# Substitutions in a nanobody designed against a YlbF family regulator

The target was a YlbF family regulator from Thermoanaerobacteraceae.

Target sequence: MSLVLAKALELGAALSKCEELREVREAERAMLEDPAARALIEEFQNCRQELEWARLQGMEPTAEQEEAFRSVRERMNANPHIIRFLEVQERFEKVLQQVNQIISHALYGGCGGGCAGCSGCEE

Starting nanobody, numbered sequentially along the chain: QLQLVESGGGLVQAGGSMRLSCAASGSLSNYIVGWHRQAPGKQRELVAAIRKDRLKYDDSVKGRFTISRDNTKNTVYLQMNSLKVEDTAVYYCARFDSGSFPIFSYWGQGTQVTVSS

The two are predicted to dock like this:
């Protein structure tokens, strides 16, 4: 196993134990234990499946399909368990973004020799 | 986390038949499930898809391939008849996910199908 792959395994282990991922798993469990949240998630998934099936057939969604999707999204935004899950998921995504930034910095460096023409400096 | 495991691939002579299976660790019944394939040097392409009782096939496989589902086993099948050398590819099973919720698109690791002349 290469050194790079060994370190990747260590990174995976650290991510699997991080607080942000634990919060995502707990929020997901709470969301799926709430009957109202489960019903909304199921309805949302069905709406998305219908929109995607129409797209696979080369068809545009009907006005009824679009309205159903808007309606379920609005009701999901009012469910506290769904909102909590989205918040903690965003925090975990930021951890992954920070990991990617560290890797990118190591591969492409920081803003060396000034900022002119260096897109990586802004990050 | 949903896991998808493809099986049934292998070596077959042109004109032969083969049945692929995609076993899921969770429900497939209300989702679009598709079979995709990727031949060497080509992009992955949709071969067949199923949602409830609705089916879609790529033109290149119509009349030769049949997608079906057994919801009691959480399994989707691809029956491939009249196989051609150009059907040689790695075949992947996938469940479509919205991408905006905890459920992501899920892919199996693939099963090799090789059609010899």
């Amino acid at each position: 196993m290469s050194l790079v792959l060994a370190k990747a395994l260590e990174l995976g282990a650290a991510l699997s134990k991080c607080e942000e991922l634990r919060e995502v798993r707990e929020a997901e469990r709470a969301m799926l234990e709430d009957p109202a949240a489960r019903a909304l998630i199921e309805e949302f998934q069905n709406c998305r499946q219908e929109l995607e099936w129409a797209r696979l057939q080369g068809m545009e969604p009907t006005a009824e399909q679009e309205e159903a999707f808007r309606s379920v999204r609005e009701r999901m935004n009012a469910n506290p368990h769904i909102i909590r899950f989205l918040e903690v998921q965003e925090r975990f995504e930021k951890v992954l973004q920070q990991v990617n930034q560290i890797i990118s910095h190591a591969l492409y460096g920081g803003c060396g020799g000034g900022c002119a023409g260096c897109s990586g400096c802004e990050e | 986390q949903l896991q998808l495991v493809e099986s049934g691939g292998g070596l077959v002579q042109a004109g032969g038949s083969m049945r692929l299976s995609c076993a899921a660790s969770g429900s497939l019944s209300n989702y679009i499930v598709g079979w995709h394939r990727q031949a060497p040097g080509k992009q992955r392409e949709l071969v067949a898809a199923i949602r409830k009782d609705r089916l879609k096939y790529d033109d290149s496989v119509k009349g030769r391939f049949t997608i079906s589902r057994d919801n009691t086993k959480n399994t989707v099948y691809l029956q491939m008849n009249s196989l051609k050398v150009e059907d040689t590819a790695v075949y992947y099973c996938a469940r479509f996910d919205s991408g905006s919720f905890p459920i992501f698109s899920y892919w199996g690791q693939g099963t090799q199908v090789t059609v010899s002349s």

All structures and outcomes below were predicted by computation, and none was tested experimentally.

## Round 1: p.Tyr31Ile

Swapping in p.Tyr31Ile gave a weaker predicted binder than the starting design, which remained the template (the best design so far). In CDR1, Tyr31 had rested against target Gln45 and Gln49. A short, branched isoleucine may cover these glutamines less well than a broad ring, although the variant could not be placed reliably on the target.

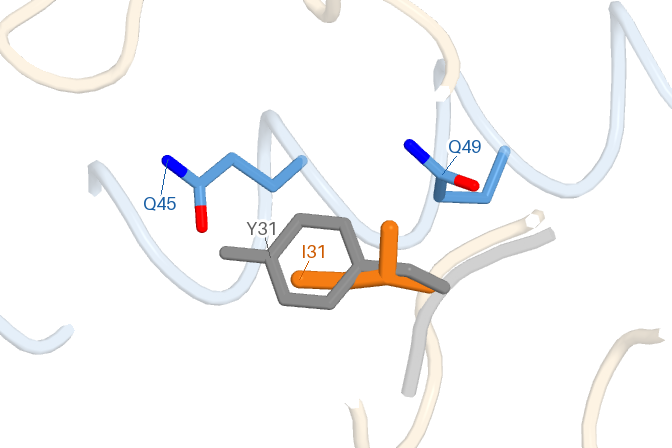
The p.Tyr31Ile site, with the old side chain in gray, the new one in orange, and target Gln45 and Gln49 in blue. These views use one predicted model apiece and draw its polar contacts as dashes; the discussion ignores those that don't recur across predictions.

## Round 2: p.Arg54Ile

Carrying p.Arg54Ile, the nanobody was predicted to bind far less readily than the template. Arg54 of CDR2 had formed a salt bridge with target Glu50 and lain against target Trp53. No dependable pose emerged, but the large loss plausibly reflected removal of both the positive charge and the long side chain that reached the indole ring.

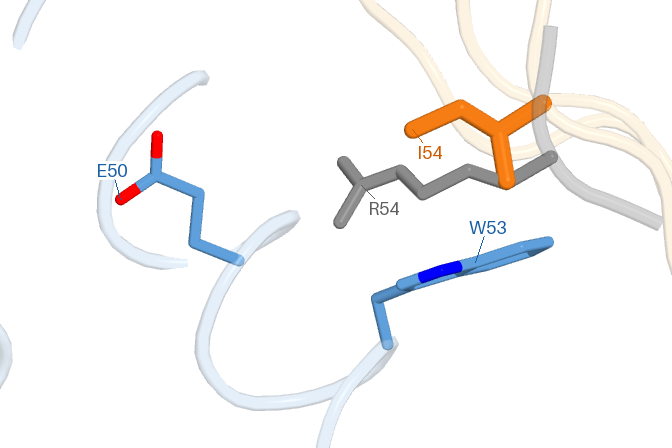
The p.Arg54Ile site with target Glu50 and Trp53.

## Round 3: p.Arg51Val

For p.Arg51Val, predicted binding deteriorated relative to the template. Arg51 of CDR2 had hydrogen-bonded to target Asn46, paired with the charge of Glu50, and stretched across Gln49, Glu50 and Trp53. Valine was probably too short to span this part of the target helix, though its placement was uncertain.

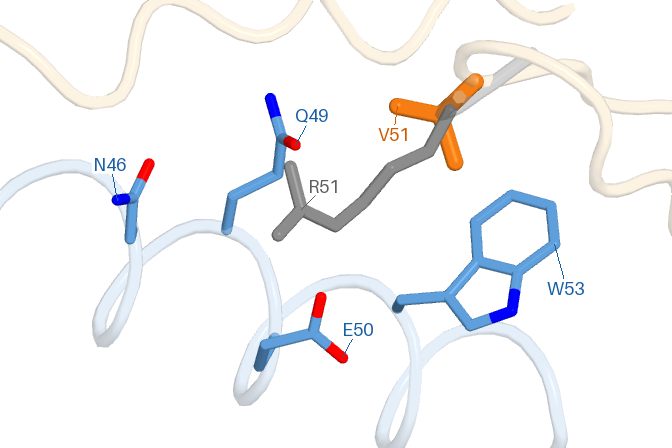
The p.Arg51Val site with target Asn46, Gln49, Glu50 and Trp53.

## Round 4: p.Phe96Arg

When p.Phe96Arg was made, computed binding went down. Phe96 of CDR3 had contacted target Glu52 while its backbone hydrogen-bonded to target Gln49. Arginine could in principle pair with that glutamate, but no reliable complex was obtained, suggesting that the site favored nonpolar packing over added charge.

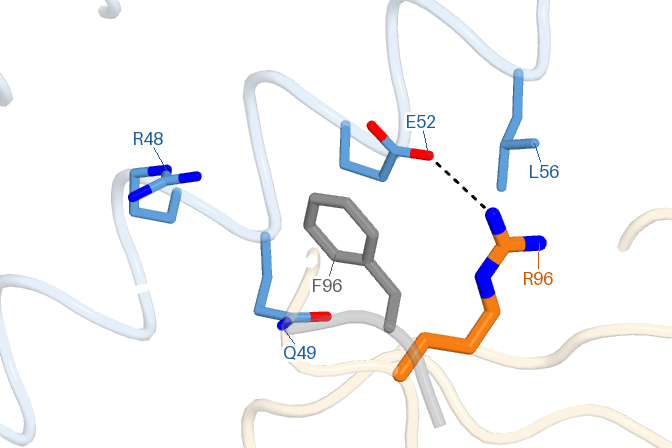
The p.Phe96Arg site with target Arg48, Gln49, Glu52 and Leu56.

## Round 5: p.Ile103Ser

Swapping in p.Ile103Ser produced a stronger predicted binder, which became the template. Ile103 of CDR3 had made no persistent target contact, whereas the small, polar serine hydrogen-bonded to target Arg48.

Nearby, binder Ser98 exchanged its backbone hydrogen bond to target Arg48 for bonds to target Gln49 and the Gln45 backbone, and binder Lys56 reached target Gln57. Part of the benefit may therefore have come from a resettling of the interface.

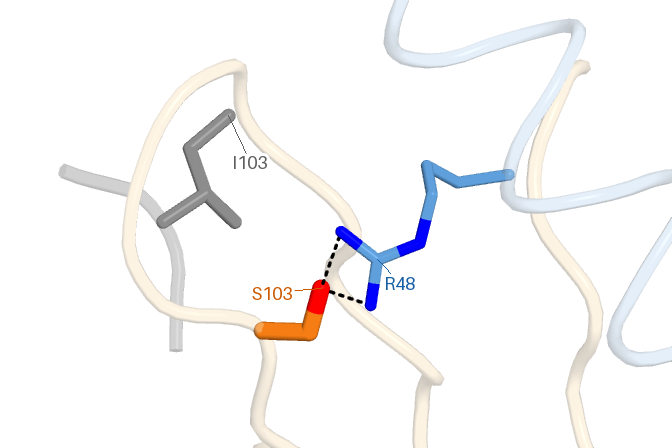
The p.Ile103Ser site with target Arg48, the old binder overlaid on the new pose.

## Round 6: p.Phe101Leu

With p.Phe101Leu, the nanobody was predicted to bind about as before, and the template was kept. Phe101 of CDR3 had leaned on target Leu86, while leucine met target Phe44 instead. Trading one hydrophobic contact for another apparently made little difference.

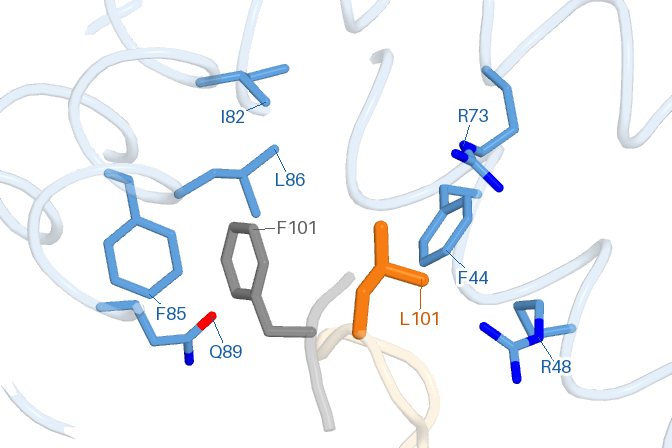
The p.Phe101Leu site with target residues including Phe44, Phe85 and Leu86.

## Round 7: p.Tyr31Leu + p.Phe96Pro + p.Asp97Leu

For p.Tyr31Leu + p.Phe96Pro + p.Asp97Leu, predicted binding deteriorated sharply relative to the template. The replaced binder residues had all bordered target Gln49: Tyr31 packed against it, Phe96 bonded to it through the backbone, and Asp97 grazed it.

The variant had no trustworthy pose. Proline lacks a backbone NH and restricts loop geometry, making it a plausible cause, but its effect could not be separated from those of the leucines.

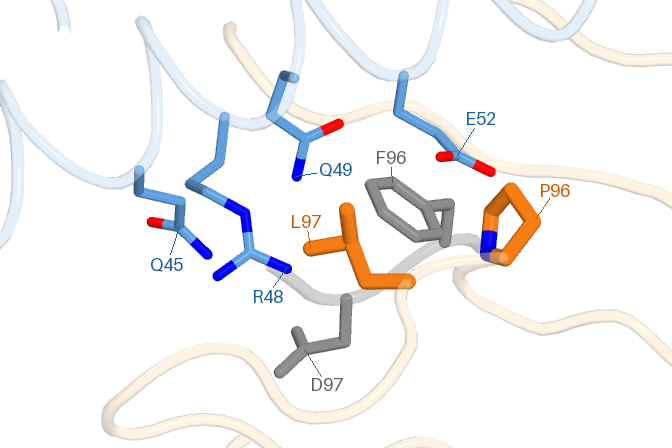
The p.Phe96Pro + p.Asp97Leu sites with target Gln45, Arg48, Gln49 and Glu52.

## Round 8: p.Phe101Ile

When p.Phe101Ile was made, modelled binding stayed roughly level, and the template stood. Like leucine, isoleucine contacted target Phe44 in place of Leu86. Binder position 101 thus did not appear to need an aromatic ring.

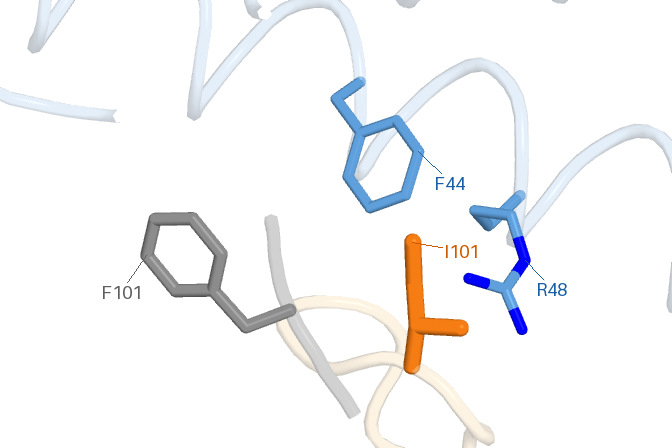
The p.Phe101Ile site with target Phe44 and Arg48, the old binder overlaid on the new pose.

## Round 9: p.Arg51Gln + p.Lys52Ser

Introducing p.Arg51Gln + p.Lys52Ser left a weaker predicted binder than the template. In CDR2, Gln51 retained contact with target Trp53 but lost the arginine's interactions with Asn46, Gln49 and Glu50. Ser52 gave up a marginal contact with target Asn46, and binder Tyr31 and Lys56 withdrew from target Gln49 and Gln57, respectively. Removing positive charge near target Glu50 probably contributed, although neither substitution was tested alone.

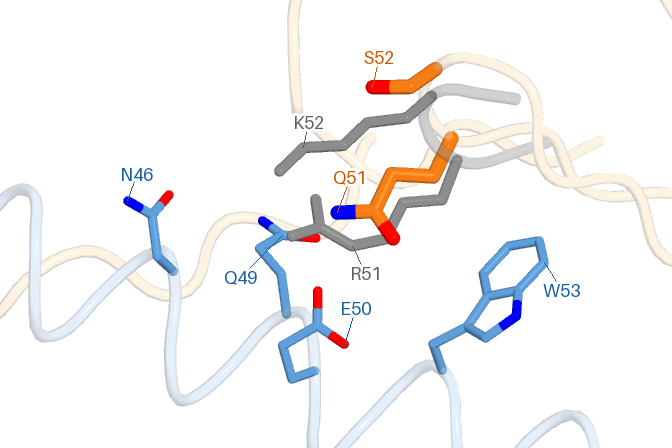
The p.Arg51Gln + p.Lys52Ser sites with target Asn46, Gln49, Glu50 and Trp53.

## Round 10: p.Phe101Met

Carrying p.Phe101Met, the nanobody was expected to bind much as before, so the template was unchanged. Methionine lost the contact with target Leu86 and found no lasting replacement. Hydrogen bonds from binder Ser98 to the target Gln45 backbone and from binder Ser103 to target Arg48 also disappeared. The contacts did not explain why these losses were tolerated.

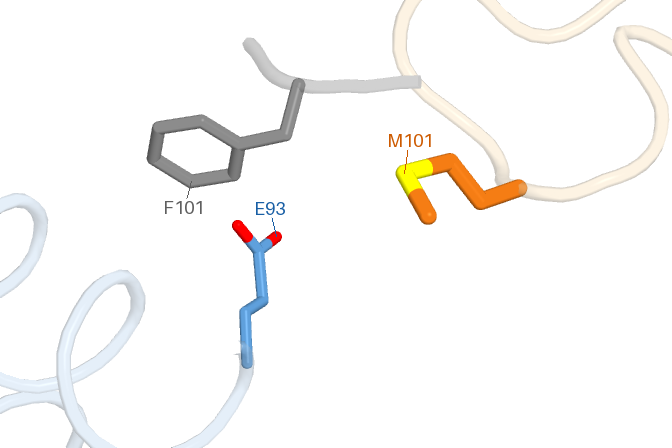
The p.Phe101Met site with target Glu93, the old binder overlaid on the new pose.

## Round 11: p.Ser100Ile

For p.Ser100Ile, predicted binding improved, and the variant became the template. Ser100 of CDR3 had lacked a stable partner, but isoleucine nestled among target Met31, Ile41, Phe44, Met76 and Phe85. The backbones of binder Gly99 and Phe101 also gained hydrogen bonds to target Arg48. Burying a nonpolar side chain in this hydrophobic pocket probably anchored the loop as serine could not.

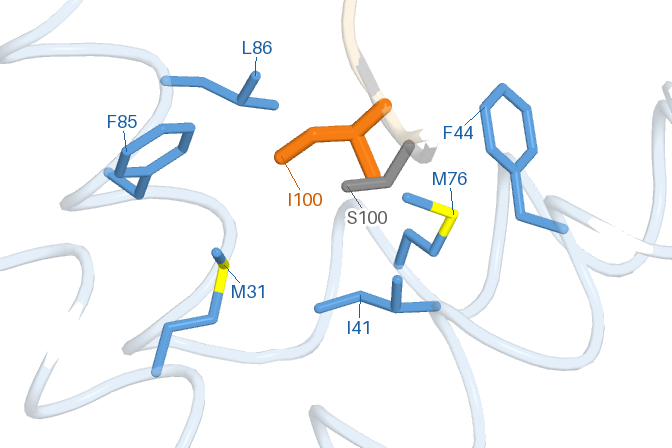
The p.Ser100Ile site with target Met31, Ile41, Phe44, Met76, Phe85 and Leu86.

## Round 12: p.Arg51His + p.Ser98Arg

When p.Arg51His + p.Ser98Arg was made, computed binding fell below that of the template. Binder His51 still touched target Gln49 and Trp53 but no longer engaged Asn46 or Glu50, and binder Lys52 took over the salt bridge.

In CDR3, Arg98 placed a positive charge beside target Arg48, which lost its hydrogen bonds to binder Gly99, Phe101 and Ser103. Repulsion was a reasonable explanation, though the histidine may have shared responsibility.

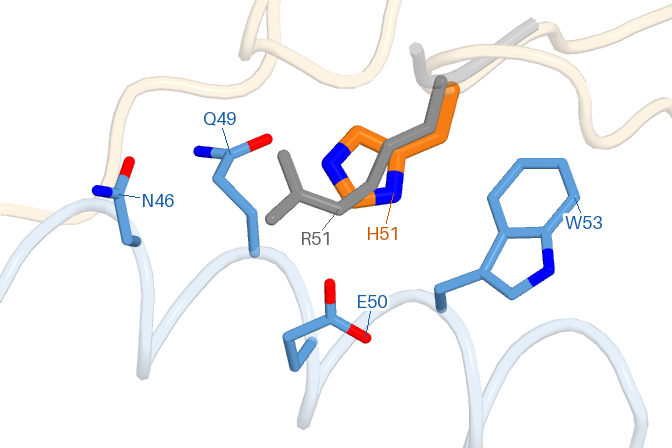
The p.Arg51His site with target Asn46, Gln49, Glu50 and Trp53.

## Round 13: p.Tyr31Leu

Swapping in p.Tyr31Leu alone gave a weaker predicted binder. In the template, Tyr31 both packed against and hydrogen-bonded to target Gln45. Leucine touched target Gln45 and Gln49, and binder Phe96 gained contact with target Arg48, but the hydrogen bond was gone. Together with round 1, this suggested that the polar surface suited tyrosine better than an aliphatic side chain.

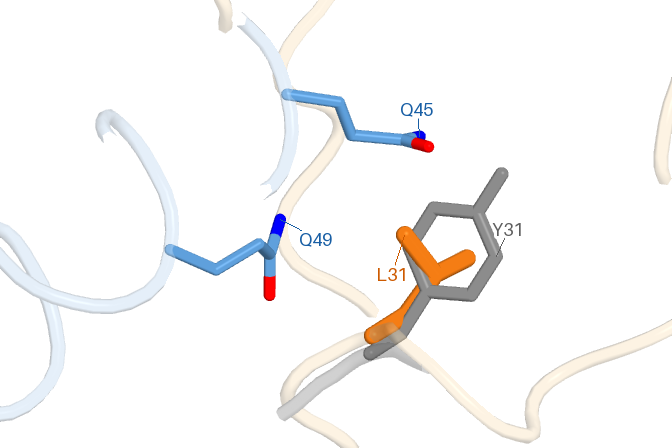
The p.Tyr31Leu site with target Gln45 and Gln49.

## Round 14: p.Phe101Leu + p.Pro102Gly

With p.Phe101Leu + p.Pro102Gly, the nanobody was predicted to bind more readily, and both substitutions entered the template. Binder Leu101 preserved packing against target Phe85 and Gln89, Gly102 shed the proline's faint contact with target Arg48, and Ile100 additionally reached target Leu86. Hydrogen bonds were lost from binder residues 99 and 101 to target Arg48, and from Ser98 to target Gln45.

These mixed changes did not readily explain the gain. Glycine may have freed the loop to seat Ile100 better, but leucine alone had been tested only on an earlier template, so the credit belonged to the pair.

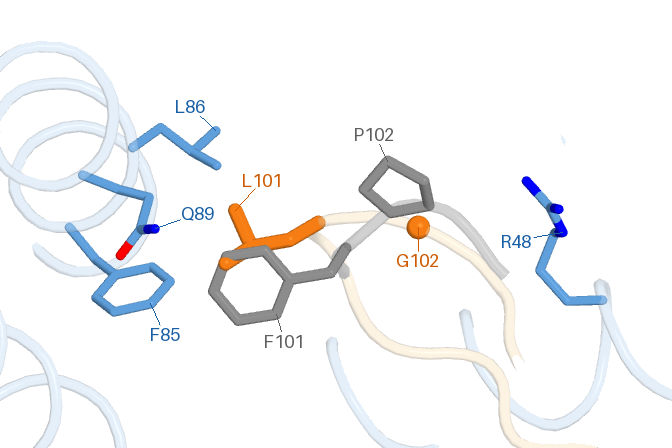
The p.Phe101Leu + p.Pro102Gly sites with target Arg48, Phe85, Leu86 and Gln89.

## Round 15: p.Ser103Trp

For p.Ser103Trp, modelled binding deteriorated relative to the template. The serine had hydrogen-bonded to target Arg48, whereas the bulky tryptophan only brushed it. As with the original isoleucine, a larger hydrophobic side chain seemed a poorer partner for the guanidinium group than a small hydroxyl.

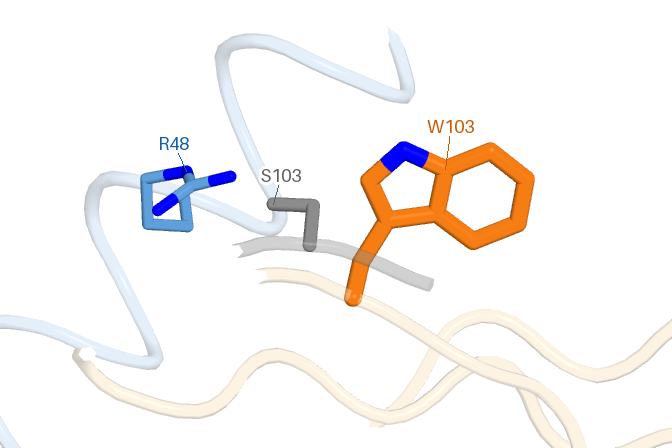
The p.Ser103Trp site with target Arg48.

## Round 16: p.Phe96Leu + p.Ser98Thr

When p.Phe96Leu + p.Ser98Thr was made, predicted binding stayed about the same, and the pair was not carried forward. Binder Leu96 kept the backbone bond to target Gln49 and the contact with Glu52. Binder Thr98 retained the hydrogen bond to target Gln49 and added one to the Gln45 backbone. These conservative replacements appeared to preserve the roles of both positions.

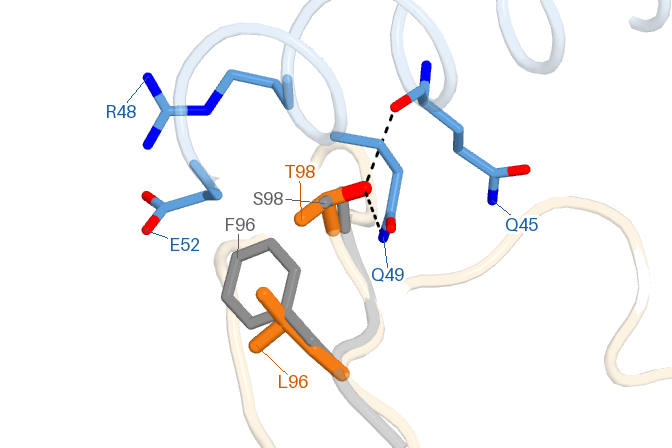
The p.Phe96Leu + p.Ser98Thr sites with target Gln45, Arg48, Gln49 and Glu52.

## Round 17: p.Arg51Phe

Swapping in p.Arg51Phe gave a nanobody predicted to bind much like the template, which was retained. Phenylalanine lost the hydrogen bond to target Asn46 and the salt bridge, but still covered target Gln49, Glu50 and Trp53, while binder Lys52 paired with Glu50. Arginine therefore seemed replaceable when a broad side chain supplied its packing and a neighbor supplied its charge.

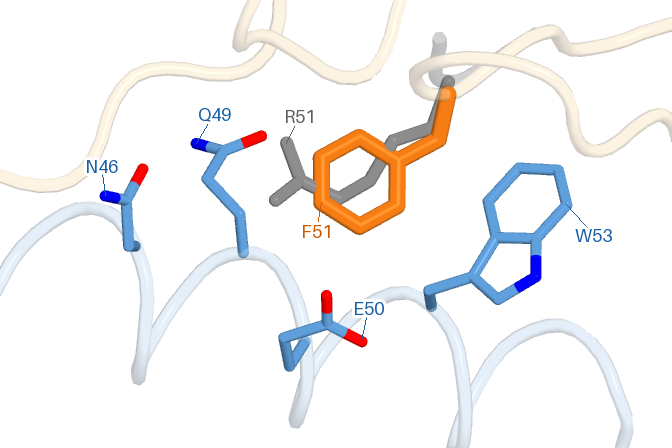
The p.Arg51Phe site with target Asn46, Gln49, Glu50 and Trp53.

## Round 18: p.Arg51Phe + p.Lys56Leu + p.Ser98Ala

Carrying p.Arg51Phe + p.Lys56Leu + p.Ser98Ala, the nanobody was predicted to bind more readily and became the template. Binder Phe51 and Lys52 behaved as in round 17. The binder's new Leu56, in CDR2, lay against target Trp53 and Leu56 but no longer reached Gln57. Binder Ala98 lost the hydrogen bond to target Gln49, stayed against Arg48 and bonded to Gln45 through its backbone, while binder Ile100 lost contact with target Phe44.

Because p.Arg51Phe alone was neutral, the gain presumably required one or both of the other substitutions. Leucine may have matched its nonpolar neighbors better than lysine, but its contribution was not isolated.

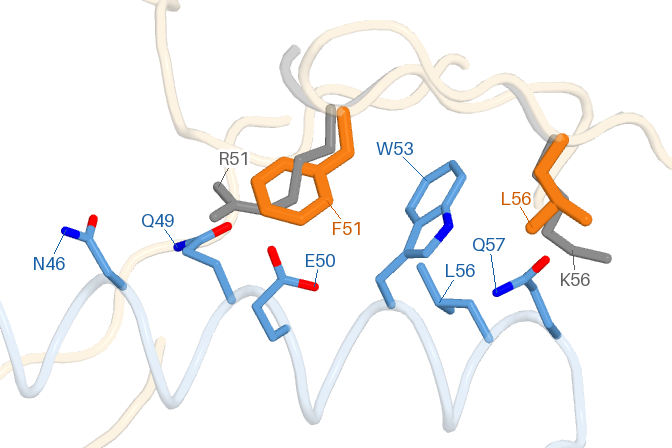
The p.Arg51Phe + p.Lys56Leu sites with target residues including Glu50, Trp53, Leu56 and Gln57.

## Round 19: p.Phe51Glu

For p.Phe51Glu, predicted binding deteriorated, and the template was kept. Binder Glu51 hydrogen-bonded to target Gln49 and touched Trp53, but set a negative charge close to target Glu50. Binder Tyr31 lost contact with target Gln45, and Ile32 lost its backbone bond to target Gln49 and its packing against target Leu56. Repulsion probably shifted the interface, and new contacts from binder Asn30, Leu46 and Leu56 did not compensate.

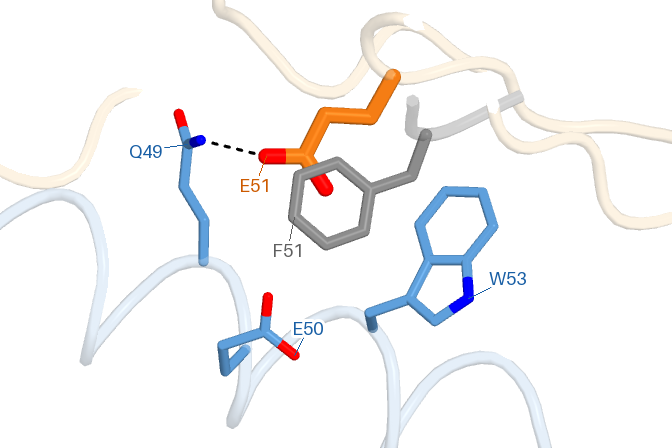
The p.Phe51Glu site with target Gln49, Glu50 and Trp53.

## Final design and target preferences

The best design came from round 18 and carried p.Arg51Phe + p.Lys56Leu + p.Ser98Ala + p.Ser100Ile + p.Phe101Leu + p.Pro102Gly + p.Ile103Ser. It was predicted to bind far better than the starting nanobody, and its interface was modelled with confidence.

Final sequence: QLQLVESGGGLVQAGGSMRLSCAASGSLSNYIVGWHRQAPGKQRELVAAIFKDRLLYDDSVKGRFTISRDNTKNTVYLQMNSLKVEDTAVYYCARFDAGILGSFSYWGQGTQVTVSS

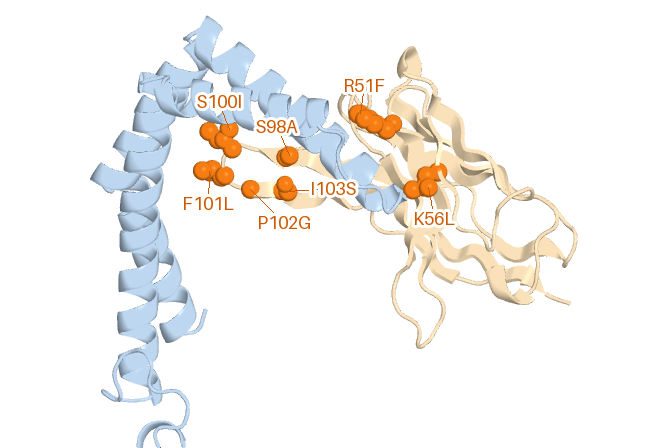
The final complex, with the target in pale blue, the binder in pale orange, and side chains that differ from the start as orange spheres.

The predictions favored a binder that covered the target helix from Gln45 to Leu56 and reached into the adjoining hydrophobic pocket. In CDR1, tyrosine was preferred at 31 against target Gln45, while Ile32, which was never varied, contacted target Gln49, Glu52, Trp53 and Leu56. In CDR2, the favored arrangement combined positive charge facing target Glu50 (Arg54, with Arg51 or Lys52) and broad packing over target Trp53 from positions 51, 54 and 56.

In CDR3, the predictions favored a nonpolar residue at 96, a small uncharged one at 98, and serine at 103 to engage target Arg48. Hydrophobic Ile100 occupied the pocket lined by target Met31, Met76, Phe85 and Leu86. Binder position 101 accepted several nonpolar residues, with leucine favored alongside Gly102.

The predictions argued against aliphatic replacements for binder Tyr31, valine at 51, isoleucine at 54, large hydrophobic residues at 103, and negative charge beside target Glu50. Proline at 96 and positive charge beside target Arg48 also appeared best avoided, although each was tested only in combination.